Q: How does a nanobody grip a helical patch where oily leucine and aromatic side chains lie among charged ones? It has to cover the former without burying the latter unpaired. The target is a ToxN/AbiQ family toxin from a type III toxin-antitoxin system of Fusobacteriales.

Target sequence: MKLYEVDESYINYLKLFDNRVLNYSGENYTKTRKYIGVLLKVNNCDYLAPLSSPNKKSDYTNGKIRKSNNFIIRIIDKQRNILLGTIKISNMIAIFDKTVIKYYDIHKETDEGYKKLILKELRFIYANKEKIKKTAIKLYNQKIHNMSMDYIKHTIDFLLLEEKAKLYKK

Starting nanobody: DVQLQESGGGLVQAGGSLRLSCAASGSVSSFEVMGWWRQAPGKEREFVARIKRDGDILLADSVKGRFTISIDSAENTLALQMNRLKPEDTAVYYCFAFLNRMYWGQGTQVTVSS

Co-folded model of the target and the binder:
């Protein structure tokens, strides 16, 4: 699995139709992070599942790292018991036009601290790629069948955004 | 072909209010989405607000609590009520609508002085 950046104009276009699309500026990461994510195949569609920084309120309960679940995968450094970041499956977006994404080349990263962080996250992603894929497929199927779980209400409308993504003109 | 025309821009003191309007050549109720973007000098376009046909509203975090977006069916206009304006709100404001593609207005200047 590789990491990709996404065009801001595409993110902003999708947000017109579903406010659950994450903001281009990223989430609460200590350094400015462009919208980057993991590209995966979900039911013959390409999807980008965004990486996000740890959030002290939502990723912890009483100081303990919350477990991964059906809509978020927590990237944990097991040796140090620290949260490195998250993969937000519930906010994954469809990619039909490959020109809206660009490969994130870690070798061109100039911030050494960020580079070390992303390398650790990539190691976790490679080791857990089947779990990430299974989670994405499961959540997609749950959403399109309108299941009643509370996290489904906060999951992107995948079918709607697939339709809108096909209409996007850069 | 859809035509959009903004009005209501101008110069206002910080803390003041302005109301922008966007007239459409077609019925405003026919658009799937209508909304506002803005562009400050030397900066990229920034999302401000949109309203969907079903009434669902999204506001940018920078304007929540200060701006209100609405549709006036009687006047066939989209409105943006801007309160507690700041110098940072200075920009050209563009109306947009989505039907089968994106349509854009020509823009109206909003200037907020200290």
């Amino acid at each position: 699995m590789k990491l990709y950046e996404v065009d801001e104009s595409y993110i902003n276009y999708l947000k017109l139709f579903d406010n659950r699309v994450l903001n281009y500026s990223g989430e609460n990461y200590t350094k400015t992070r462009k919208y980057i994510g993991v590209l995966l195949k979900v039911n013959n569609c390409d999807y980008l599942a965004p990486l996000s920084s740890p959030n002290k309120k939502s990723d912890y309960t009483n100081g303990k790292i919350r477990k991964s679940n059906n809509f978020i995968i927590r990237i944990i450094d097991k040796q140090r018991n620290i949260l490195l970041g998250t993969i937000k499956i519930s906010n994954m977006i469809a990619i039909f036009d490959k020109t809206v994404i660009k490969y994130y080349d870690i070798h061109k990263e100039t911030d050494e601290g960020y580079k070390k962080l992303i390398l650790k996250e990539l190691r976790f992603i490679y080791a857990n790629k089947e779990k990430i894929k299974k989670t994405a497929i499961k959540l997609y199927n749950q959403k399109i069948h309108n299941m009643s779980m509370d996290y489904i209400k906060h999951t992107i409308d995948f079918l709607l955004l697939e339709e809108k993504a096909k209409l996007y003109k850069k | 072909d859809v035509q959009l025309q903004e009005s209501g821009g101008g110069l206002v003191q910080a803390g003041g209010s302005l109301r922008l309007s966007c007239a459409a050549s077609g019925s405003v109720s026919s658009f799937e989405v209508m909304g506002w973007w803005r562009q400050a000098p030397g900066k990229e376009r920034e999302f401000v607000a949109r309203i969907k046909r079903d009434g669902d509203i999204l506001l940018a975090d920078s304007v929540k609590g200060r701006f209100t977006i609405s549709i006036d069916s009687a006047e066939n206009t989209l409105a943006l009520q801007m309160n507690r304006l700041k110098p940072e709100d200075t920009a050209v404001y563009y109306c947009f609508a989505f039907l089968n593609r994106m349509y854009w207005g020509q823009g109206t200047q909003v200037t907020v002085s200290s």

A: The structures and binding effects described here, however plausible, are computed predictions rather than measurements. Numbering is sequential along each chain, not an antibody scheme.

At the start, the binder's F47, R50, F96 and M102 surround target L16, while its V33 and F98 meet target F17. Binder R50 and K52 hydrogen-bond to the target backbone, and binder E32 forms a salt bridge with target K164. Each mutant is compared with the parent, the best design so far.

Q: Does binding get worse or better with E32D?

A: Worse, the prediction says, so E32 stays. This CDR1 glutamate pairs with target K164, whereas the mutant has no reliably modelled position on the target. Aspartate keeps the charge but is one carbon shorter, which suggests that the salt bridge needs the reach.

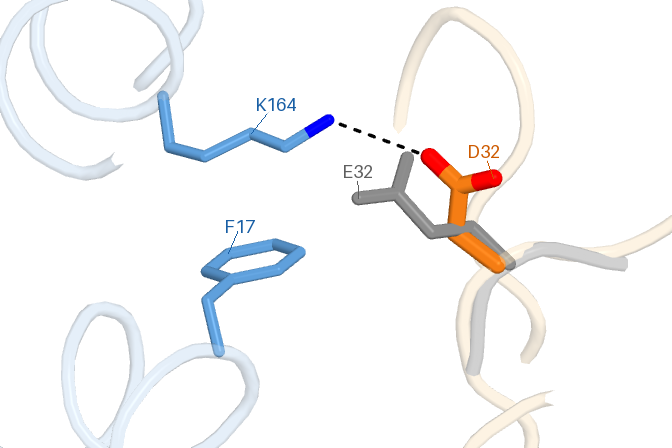
E32D near target F17 and K164, with the old side chain gray, the new one orange and target residues blue. Each close-up shows one of several predicted models, with close polar atoms joined by dashes; a bond that most other predictions lack is treated as absent in the text.

Q: Say we put L99K into the binder. Gain, loss, or no real change?

A: No real change is predicted, and the parent is kept. Neither leucine nor lysine at this CDR3 position makes lasting contact with the target, which probably explains why the added charge matters little.

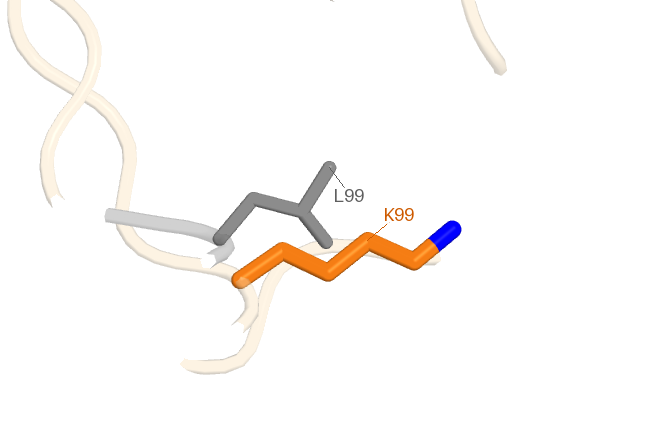
L99K, with no target residue near enough to be drawn.

Q: Would E32G+F98L bind better or worse than the parent?

A: Far worse, as modelled, with no dependable docking. Glycine cannot form the salt bridge to target K164, and leucine replaces the CDR3 ring that rests against target F17 and L167. Either loss could hurt, and this mutant cannot separate them.

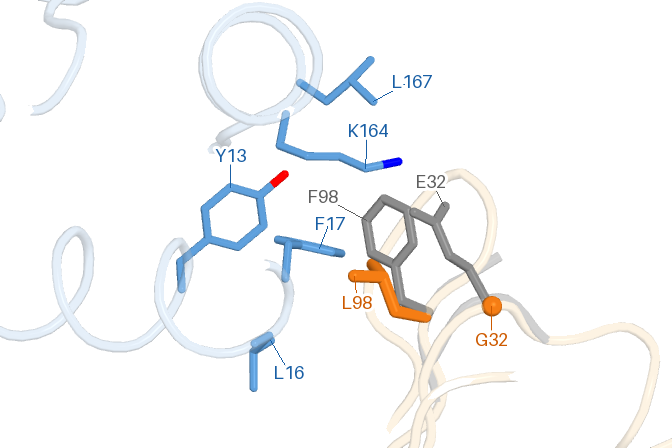
E32G+F98L laid onto the parent's pose, near target Y13, L16, F17, K164 and L167.

Q: Does V33P+L58Y sacrifice predicted binding strength?

A: Yes, a great deal is expected to go, and the binder's placement becomes uncertain. In the parent, V33 leans on target F17, while L58 in CDR2 only grazes target K15 and N19. Proline may distort CDR1, or tyrosine may be too bulky, but neither is tested alone.

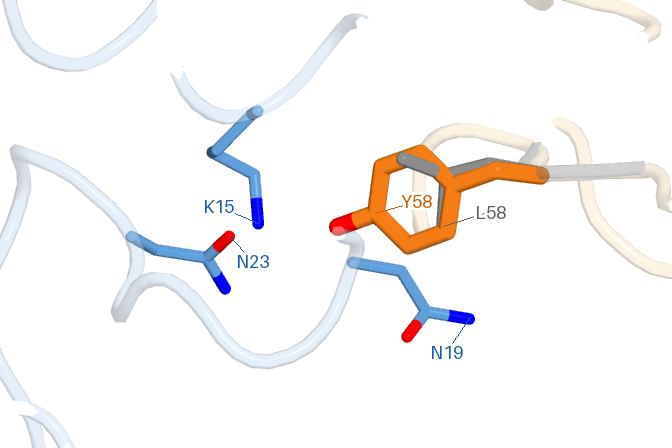
L58Y laid onto the parent's pose, near target K15, N19 and N23.

Q: Can you tell whether D56Y+L58A damages the interface?

A: Yes, predicted binding suffers badly, and no convincing complex emerges. The parent's D56 just brushes target N19, and its L58 is similarly peripheral. Such light contacts do not explain so large a loss.

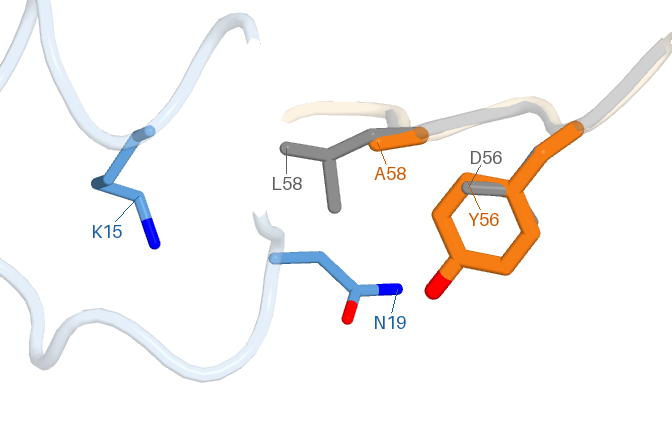
D56Y+L58A laid onto the parent's pose, near target K15 and N19.

Q: Is binding worse or better with N100I?

A: Worse, by prediction, so the starting design remains the parent. N100 in CDR3 has no consistent target contact, yet the isoleucine mutant cannot be placed with confidence. The contacts offer no reason.

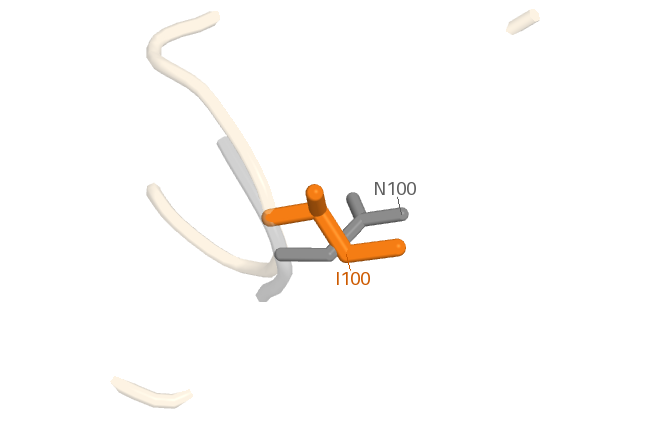
N100I, with no target residue close enough to appear.

Q: Suppose we introduce V33W+F96M. Gain, loss, or no real change?

A: A large predicted loss, with no settled binding arrangement. Binder V33 and F96 normally touch target F17 and L16, respectively. Tryptophan may overfill the space beside F17, and flexible methionine may cover L16 less well than a ring, though their shares of the loss are unknown.

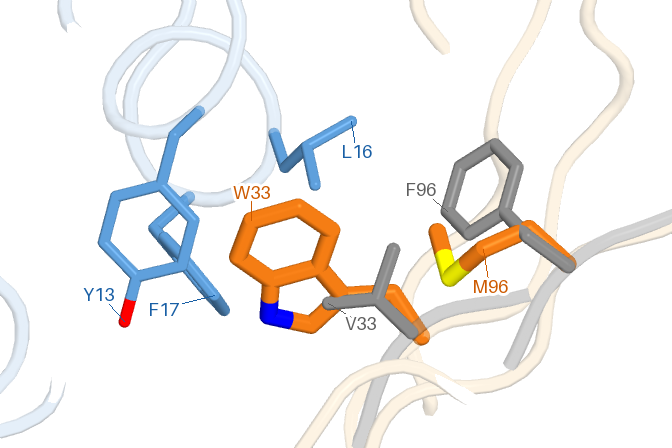
V33W+F96M laid onto the parent's pose, near target Y13, L16 and F17.

Q: Would V33L bind better or worse than the parent?

A: Far better, as computed, and it becomes the parent. Valine reaches only target F17, whereas leucine lies against both L16 and F17. Binder K52 also gains contact with F17. In this pose, one extra carbon seems to fill a gap over the oily patch.

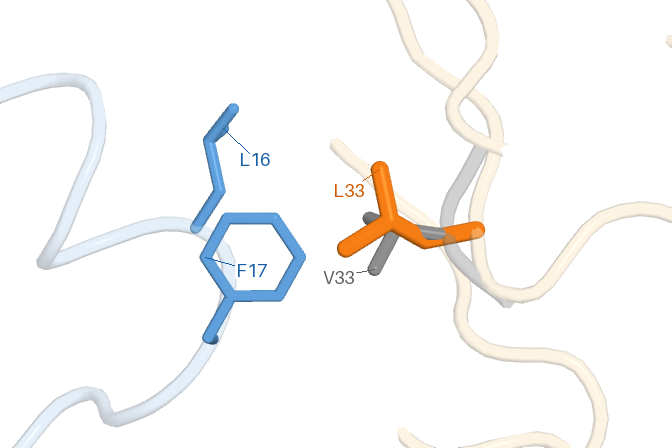
V33L beside target L16 and F17.

Q: Does E32Y+R50K give up any predicted strength?

A: Yes, modelled binding falls sharply and the docking becomes unreliable. The parent's E32 touches target F17 and pairs with K164, while its R50 lies along target L16 and hydrogen-bonds to that residue's backbone. Tyrosine removes the negative charge, and lysine may not reproduce arginine's bonding geometry. Either could be responsible.

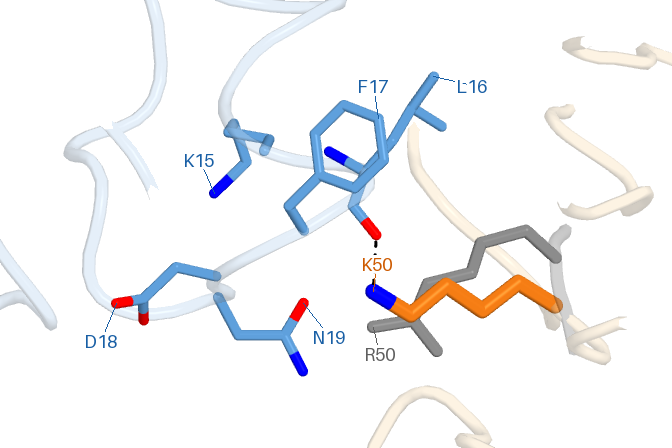
R50K near target K15, L16, F17, D18 and N19.

Q: Would L33V+D56E+N100I harm the interface?

A: Yes, binding is expected to suffer greatly, with no trustworthy pose, so the V33L parent stays. The mutant shortens the leucine that spans target L16 and F17, a plausible cost. In the parent, D56 has no steady contact and N100 only skims target L167, but their mutations cannot be ruled out as causes.

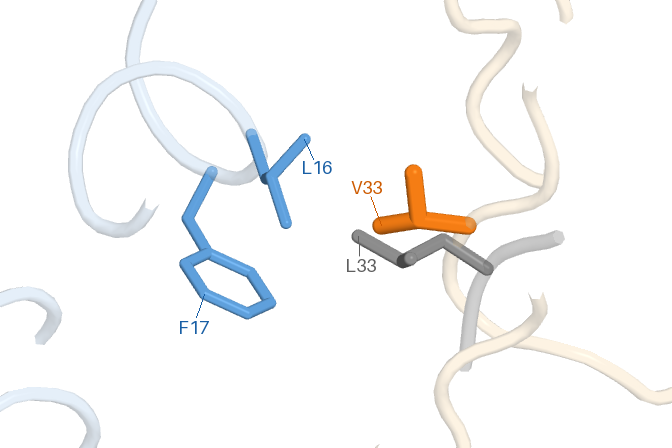
L33V beside target L16 and F17.

Q: Does binding get worse or better with L33V+R50G+N100I?

A: Better, the prediction says, and all three mutations pass into the new parent. The binder shifts on the target. Its G50 gives up arginine's backbone hydrogen bond and scarcely reaches target L16, but its V33 now meets both L16 and F17. Its I100, like the asparagine, only brushes target L167.

Elsewhere, framework residue W37 gains contacts with target S9, Y13 and Y168, and binder E44 escapes the like charge of target E8. Binder K52 loses its hydrogen bond and packing with target F17. Removing the long arginine may let the framework settle against the helices. The previous mutant, which shares L33V+N100I, points that way, but it also carries D56E, so R50G is not isolated.

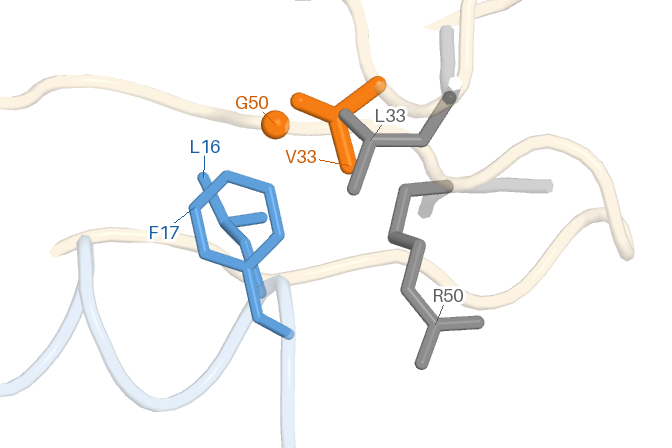
L33V+R50G beside target L16 and F17.

Q: Say we put V33L into this parent. Gain, loss, or no real change?

A: A large loss is predicted, and V33 stays. Valine already spans target L16 and F17, and with leucine the complex is no longer clearly defined. The shift has presumably closed the gap that leucine filled before, so the same mutation can help in one pose and hurt in another.

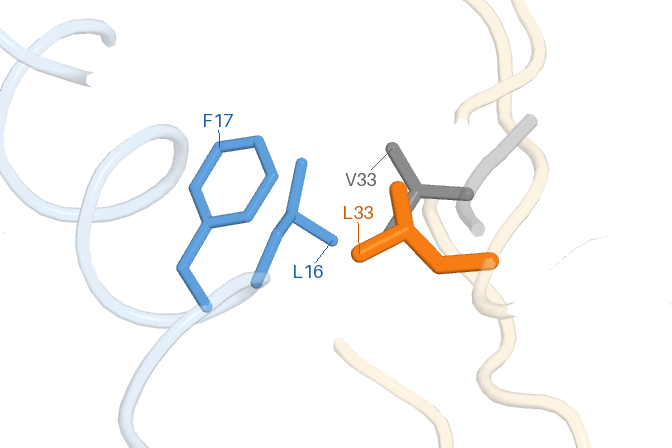
V33L next to target L16 and F17.

Q: Would L58W bind better or worse than the parent?

A: Far worse, as modelled, with no credible fit. Binder L58, once peripheral, now nestles against target N12, K15 and L16. Tryptophan's double ring is probably too large for that space.

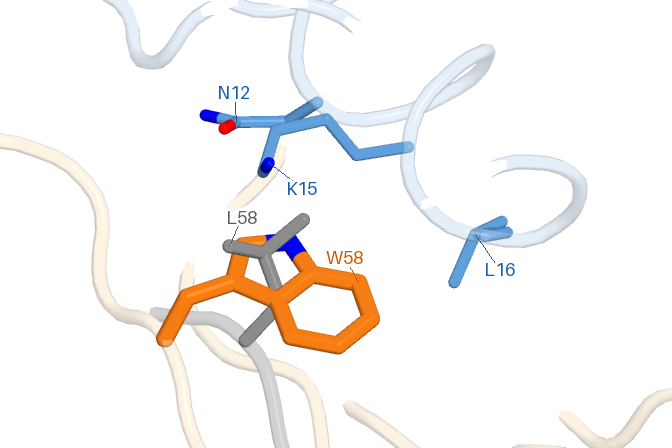
L58W near target N12, K15 and L16.

Q: Does K52R+L58N+F98N sacrifice predicted strength?

A: Yes, computed binding drops steeply, and the parent is kept. Binder R52 still touches target L16 but loses lysine's hydrogen bond to the backbone of target K15. Binder N58 hydrogen-bonds to both the side chain and backbone of target N12, yet lets go of K15 and L16. Binder N98 keeps contact with target F17 and hydrogen-bonds to K164, but loses L167. Binder E32 also slips off F17.

No single mutation can be blamed. The new hydrogen bonds, which must compete with water, probably fail to repay the lost hydrophobic contact.

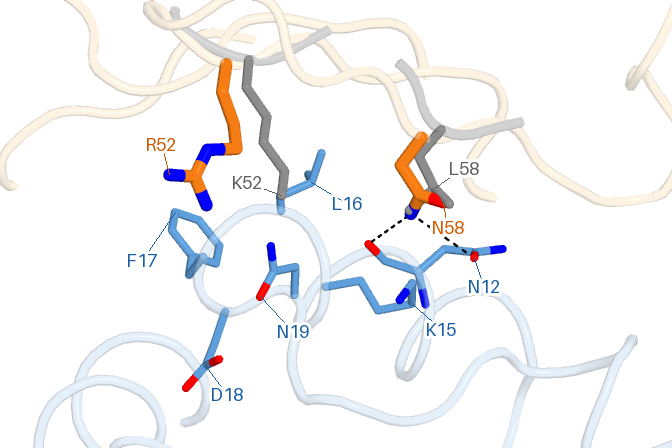
K52R+L58N near target N12, K15, L16, F17, D18 and N19.

Q: Can you tell whether K52S+D56E damages the interface?

A: It is predicted to benefit binding, and both mutations are kept. Binder S52 gives up the hydrogen bond to the backbone of target K15 but stays against L16. Binder E56 just reaches target N19, where aspartate has no steady contact. In CDR3, F96 moves from target L16 to Y13, and M102 gains target K169. A smaller residue at 52 may ease the fit, or a less positive CDR2 may suit nearby target K15, but the two mutations are not separated.

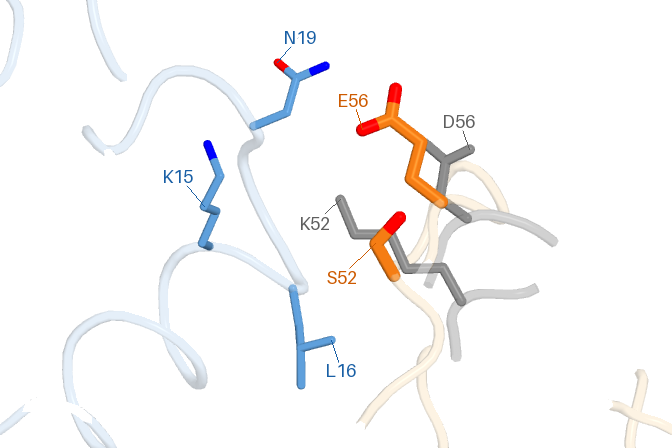
K52S+D56E near target K15, L16 and N19.

Q: Which design is best overall?

A: That one, which is predicted to bind far better than the start and differs from it by R50G+K52S+D56E+N100I.

Final nanobody: DVQLQESGGGLVQAGGSLRLSCAASGSVSSFEVMGWWRQAPGKEREFVAGISRDGEILLADSVKGRFTISIDSAENTLALQMNRLKPEDTAVYYCFAFLIRMYWGQGTQVTVSS

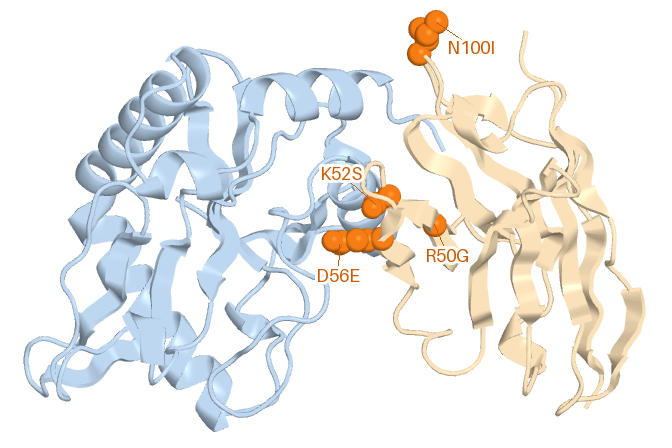
The whole final complex, with the target pale blue, the binder pale orange and side chains that differ from the start as orange spheres.

Q: So what does this target want from a binder?

A: The predictions favor close, largely hydrophobic cover over target L16 and F17, from binder V33, F47, L58 and F98, with binder R53 adding a backbone hydrogen bond to L16. Aromatic W37 and F96 and flexible M102 extend the binder's footprint across target S9, Y13, Y168 and K169. At the rim, they favor glutamate at binder position 32 to reach target K164, and the final model also pairs binder E44 with target K170.

Small residues at binder positions 50 and 52 are favored, at least alongside I100 and E56. Position 33 needs an aliphatic side chain sized to the pose: leucine in the starting one, valine in the shifted one. The predictions disfavor shortening E32 or putting tryptophan at 58, as well as combinations that remove the charge at 32, put proline or tryptophan at 33, or trade L58 and F98 for smaller or polar side chains.